Mutating a minibinder against a Clostridium gasigenes recombinase family protein

The target is a recombinase family protein from Clostridium gasigenes, possibly a single domain of it.

Target sequence: MIGIYVKANDLVSENEQANFCEKGLKSDEKSKTTIYSDIGNCRIELKNLIENVKAGKIKKVICSELSRFSRRNNEIIELLDIFNENNVRLVINNEDIDYSIMKRVILDINEIKTT

Starting binder sequence: MSDESKELYYKIIYLIAKALKKILKEGDPKGMERLRELVKLFRENTENEEIMKEIKKEVEELA

All structures and binding outcomes here come from computed models of the complex, and none has been measured.

What does Ile13Arg do in the binder's first helix? Prediction: binding is greatly reduced. Ile13 rests against the target's Ile106, whereas the arginine mutant cannot be placed on the target with confidence. A long, charged side chain probably fits poorly into this hydrophobic patch.

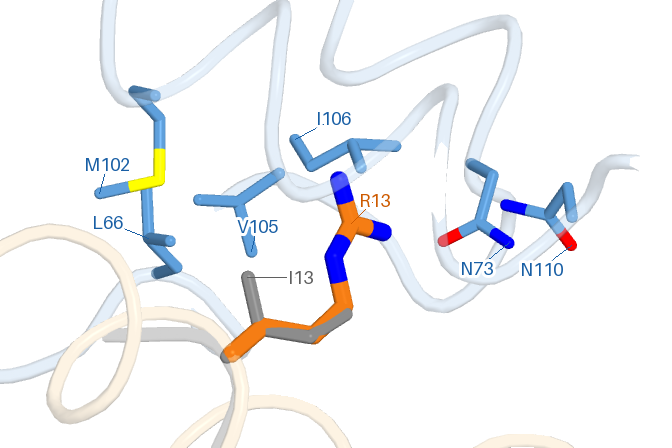
Ile13Arg, overlaid on the earlier design's pose near target Ile106, with the old side chain gray, the new one orange and target residues blue. Throughout, dashed lines are the polar contacts of just the one model drawn; the text counts only contacts that most of the models share.

How does Leu20Phe fare, further along that helix? Prediction: binding is essentially unchanged. Leucine touches the target's Ile101 and Arg104, while phenylalanine meets Val105 instead, apparently an even trade. The starting design remains the running best.

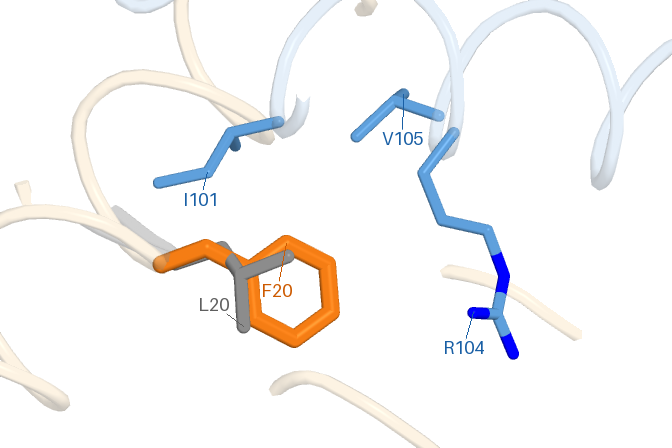
Leu20Phe beside target Ile101, Arg104 and Val105.

What happens with Tyr10Ala? Prediction: affinity is much lower. The binder's Tyr10 lies against the target's Ser67, Arg71, Asn73 and Ile76, and hydrogen bonds to Asn73. With alanine, no reliable binding arrangement emerges, which suggests that a methyl group cannot fill the space the ring occupies.

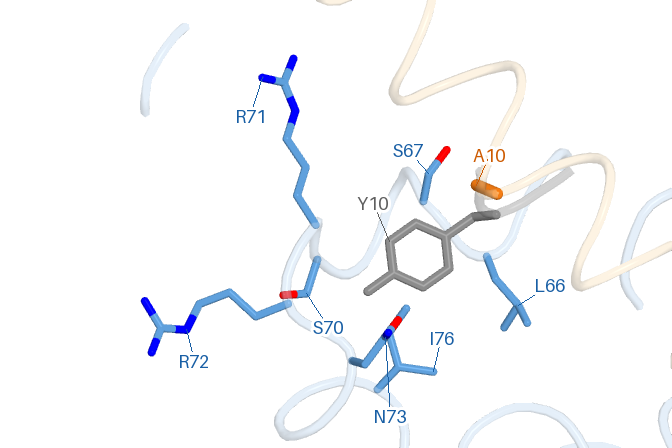
Tyr10Ala among target Ser67, Arg71, Asn73 and Ile76.

What about Tyr9Gln, one position earlier? Prediction: binding is reduced. Tyr9 hydrogen bonds to the target's Asn73 and leans on both Asn73 and Ile109. Glutamine keeps no lasting contact, and the binder's Lys6 also loses its hydrogen bond to the backbone of target Arg71. A polar group alone seems unable to replace tyrosine here.

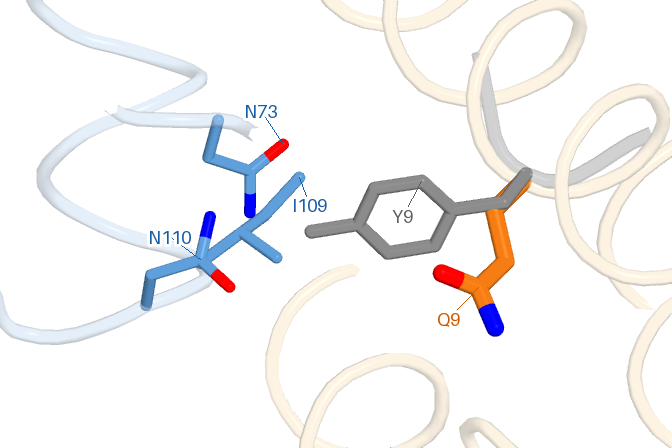
Tyr9Gln near target Asn73, Ile109 and Asn110.

Does Asp3Asn, near the start of the first helix, make a difference? Prediction: the mutant scores about the same as the running best. Aspartate forms a salt bridge with the target's Arg71, and neutral asparagine simply rests against that arginine. This charge pair appears dispensable.

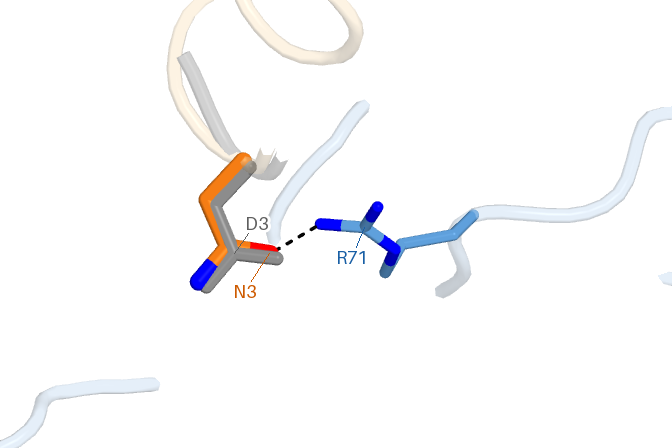
Asp3Asn next to target Arg71.

What is the effect of Ala17Met? Prediction: the mutant is far inferior by the score. Ala17 sits against the target's Met102, and methionine reaches Ile101 as well. The binder's Ile13 also gains contact with target Ile109, and its Tyr14 a hydrogen bond to the backbone of target Ile92. These gains do not explain the drop, though the larger side chain may crowd a spot where the helix lies close to the target.

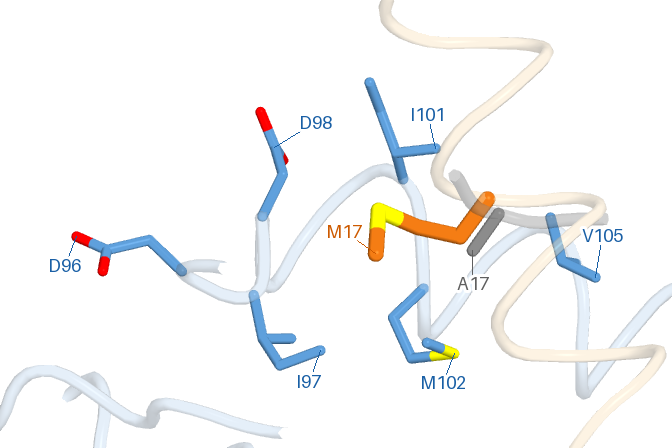
Ala17Met beside target Ile101 and Met102.

How does Tyr10Glu compare with the running best? Prediction: binding is sharply reduced. In place of the tyrosine's contacts with target Ser67, Arg71, Asn73 and Ile76, there is no dependable model of the bound mutant. Even with Arg71 nearby, a negative charge seems a poor substitute for an aromatic ring.

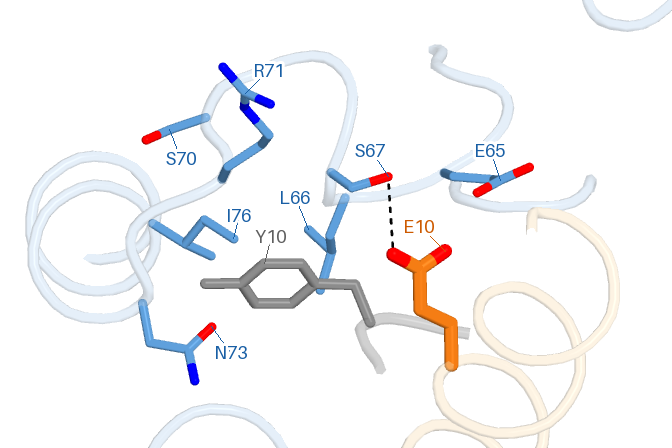
Tyr10Glu with target Glu65, Ser67, Arg71, Asn73 and Ile76.

What comes of Tyr9Phe? Prediction: affinity is far lower. Phenylalanine still touches the target's Ile109 but loses both the hydrogen bond and the packing with Asn73. Together with the glutamine mutant, this suggests that position 9 needs both ring and hydroxyl, although the contacts leave it unclear why phenylalanine costs more.

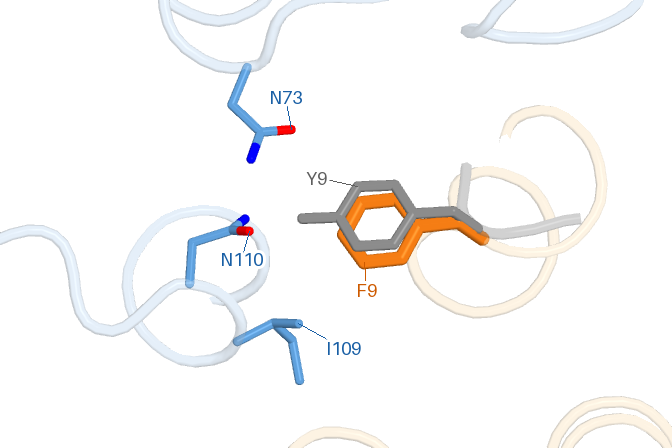
Tyr9Phe near target Asn73, Ile109 and Asn110.

Does Lys40Asn, in the binder's second helix, change anything? Prediction: binding stays about level. Neither lysine nor asparagine makes a persistent contact with the target, so the lost charge probably has little bearing on the interface.

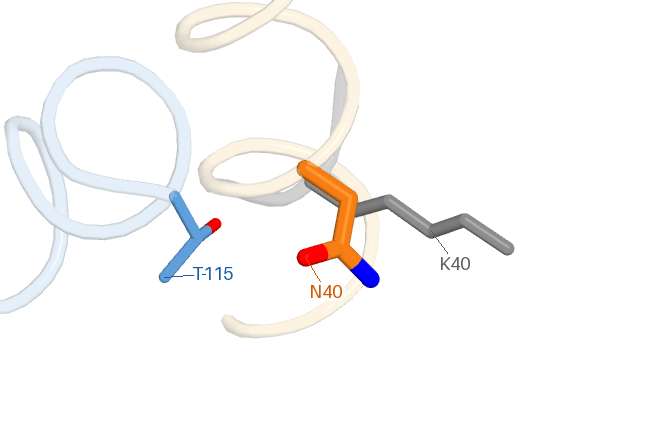
Lys40Asn with target Thr115.

What does Ile16Phe do, back in the first helix? Prediction: affinity is roughly the same. Ile16 touches the target's Val105, and phenylalanine adds Ile109. The binder's Ile13 also gains target Ile109 while its Tyr9 loses it, and its Tyr10 picks up a hydrogen bond to the backbone of target Arg72. The contacts seem to be redistributed without net benefit.

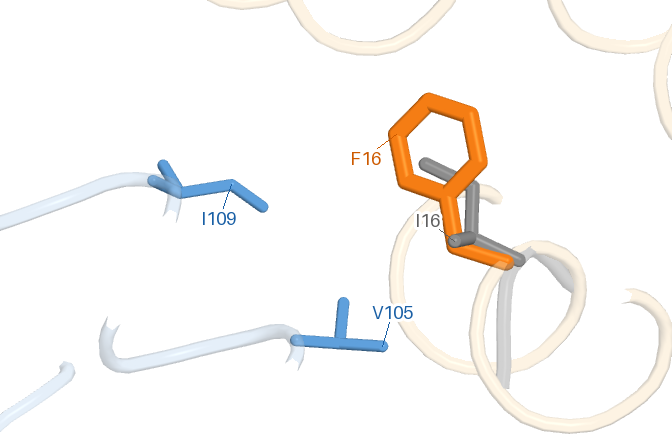
Ile16Phe beside target Val105 and Ile109.

And Lys57Val, in the binder's third helix? Prediction: binding is effectively unchanged. The position lies away from the target, and neither side chain engages it. The running best is still the starting design.

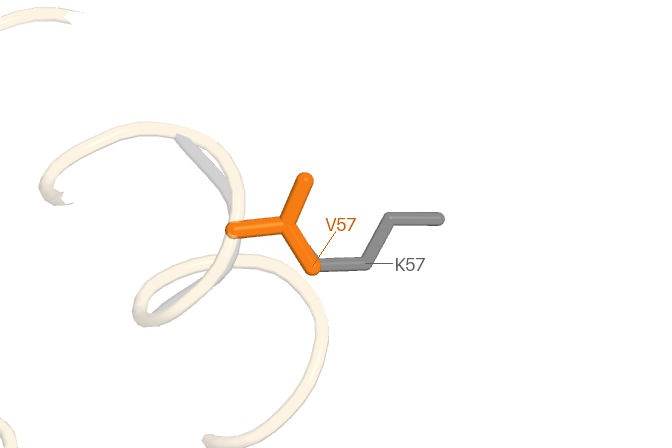
Lys57Val, with no target residue close enough to be drawn.

What follows from Glu7Asp in the first helix? Prediction: binding is improved. Glutamate forms a salt bridge with the target's Arg68 but also lies near the like-charged Glu65. Aspartate, one carbon shorter, instead hydrogen bonds to target Ser67 and pairs with Arg71. The binder's Lys6 loses its hydrogen bond to the Arg71 backbone, and its Tyr9 its packing on target Asn73, but the better-placed charge probably outweighs both. This mutant becomes the running best.

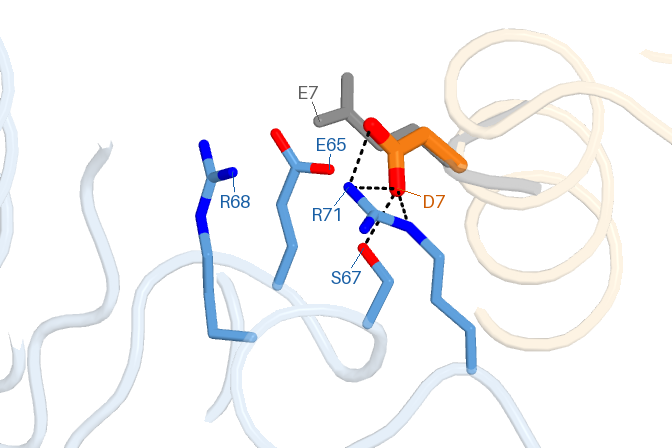
Glu7Asp among target Glu65, Ser67, Arg68 and Arg71.

How does Leu20Gln fare on this new background? Prediction: it scores about level with the running best. Glutamine keeps leucine's contact with the target's Ile101 and drops the one with Arg104. Since both an aromatic and a polar replacement make little difference, position 20 appears permissive.

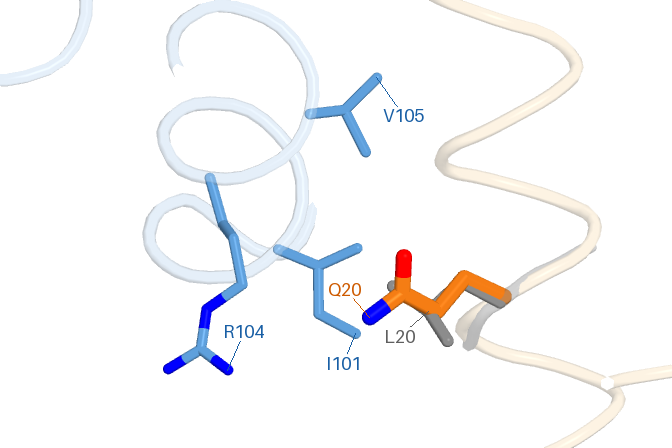
Leu20Gln beside target Ile101, Arg104 and Val105.

What about Lys21Asp, next door? Prediction: affinity falls steeply. In the running best, Lys21 touches the target's Ile101 and hydrogen bonds to the backbone of Asp96. Aspartate keeps the Ile101 contact but loses that bond and brings a negative charge close to target Asp98. The binder's Tyr14 also loses contact with target Glu95. Repulsion from this acidic loop is a likely cause.

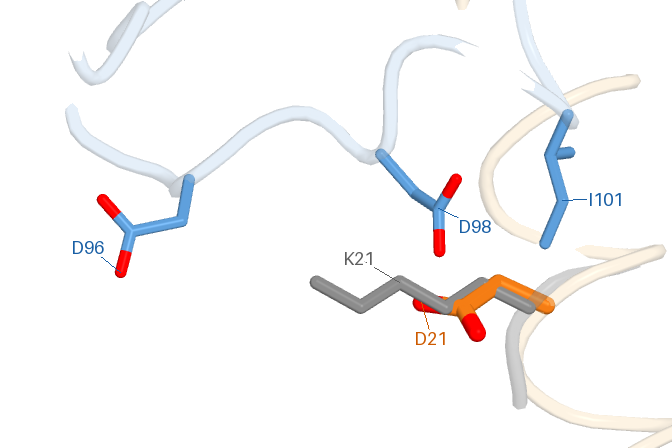
Lys21Asp near target Asp96, Asp98 and Ile101.

What does Val39Met do in the second helix? Prediction: the mutant is superior by the score. Both side chains touch the target's Ile109, but with methionine present, the binder's Ile13 gains contacts with target Val105 and Ile109. The longer, flexible side chain may help the hydrophobic surfaces settle together. Val39Met joins Glu7Asp in the running best.

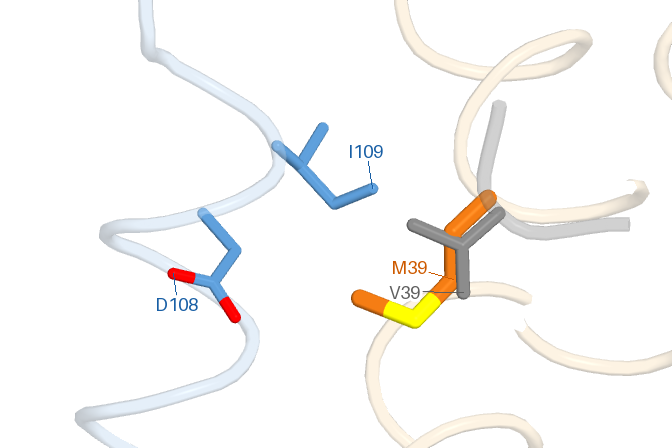
Val39Met beside target Asp108 and Ile109.

How does Tyr10Phe turn out? Prediction: affinity is higher. Phenylalanine gives up the hydrogen bonds to the target's Asn73 but keeps the packing against Ser67, Arg71, Asn73 and Ile76. The binder's Asp7 adds a salt bridge with target Arg68, and its Tyr9 regains packing on Asn73. Set beside the alanine and glutamate mutants, this points to the ring as the essential feature. The running best now also carries Tyr10Phe.

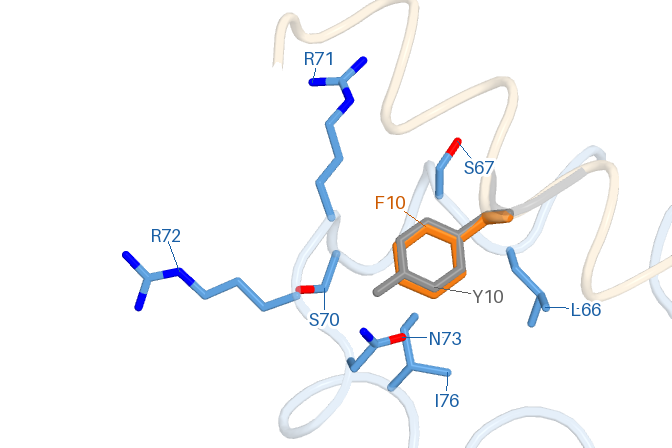
Tyr10Phe among target Ser67, Arg71, Asn73 and Ile76.

What is the effect of Asp7Gly? Prediction: binding is reduced. Asp7 hydrogen bonds to the target's Ser67 and forms salt bridges with Arg68 and Arg71, whereas glycine only grazes Ser67. The binder's Phe10 gains contact with target Leu66, but its Tyr14 and Lys21 lose their hydrogen bonds to the backbones of target Ile92 and Asp96, respectively. Losing the carboxylate probably accounts for the decline, and glycine may also loosen the helix. Asp7 stays.

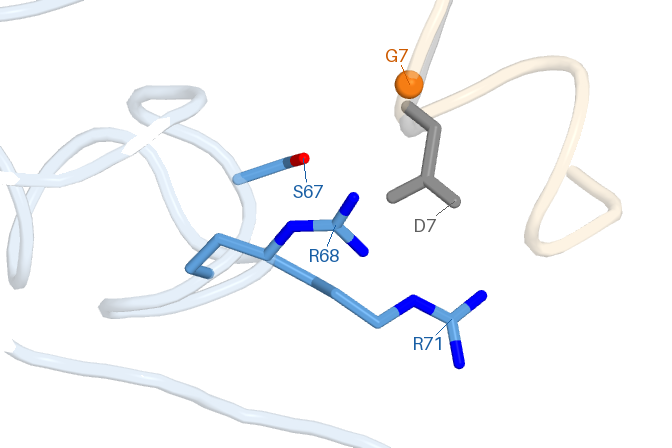
Asp7Gly near target Ser67, Arg68 and Arg71.

The best design overall carries Glu7Asp + Tyr10Phe + Val39Met. Its predicted binding is greatly improved over the start, and its interface is modelled with confidence.

Final binder sequence: MSDESKDLYFKIIYLIAKALKKILKEGDPKGMERLRELMKLFRENTENEEIMKEIKKEVEELA

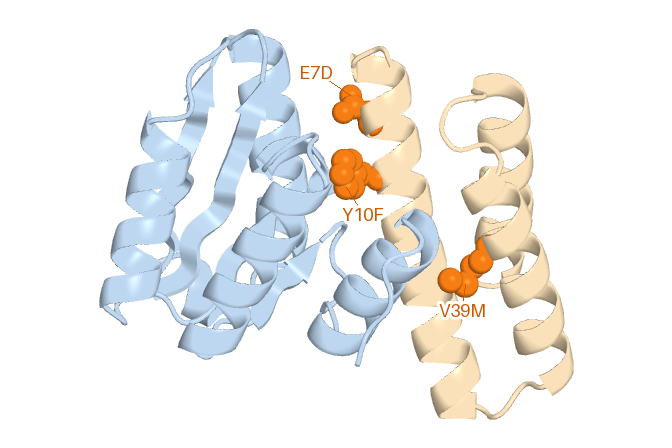
The whole final complex, with the target pale blue, the binder pale orange and the side chains that differ from the start as orange spheres.

So what does this target want from a binder? The predictions favor a first helix that carries most of the interface, with chemistry that changes along its length. Near its start, they favor a short acidic side chain at position 7, facing the target's Ser67, Arg68 and Arg71. Position 9 does best as tyrosine, whose hydroxyl can bond to target Asn73 and Asn110 while its ring meets Ile109. Position 10 needs an aromatic ring against target Arg71, Asn73 and Ile76, and there phenylalanine is preferred to tyrosine.

Further along, the models favor hydrophobic Ile13 against the target's Val105, Ile106 and Ile109, small Ala17 against Met102, and Lys21 beside the acidic loop holding Asp96 and Asp98. In the second helix, they favor methionine at position 39, against target Asp108 and Ile109. The binder's Tyr14 and Lys18 engage the target around Glu95, and its Phe42 and Arg43 around Ile109, but none of these was mutated, so their preferences are untested.

Binder positions 3, 16, 20, 40 and 57 tolerate the substitutions tried, with no predicted gain. The changes to avoid, by these predictions, are glycine at 7, loss of the ring or hydroxyl at 9, loss of the ring at 10, a charged side chain like arginine at 13, added bulk at 17 and a negative charge at 21.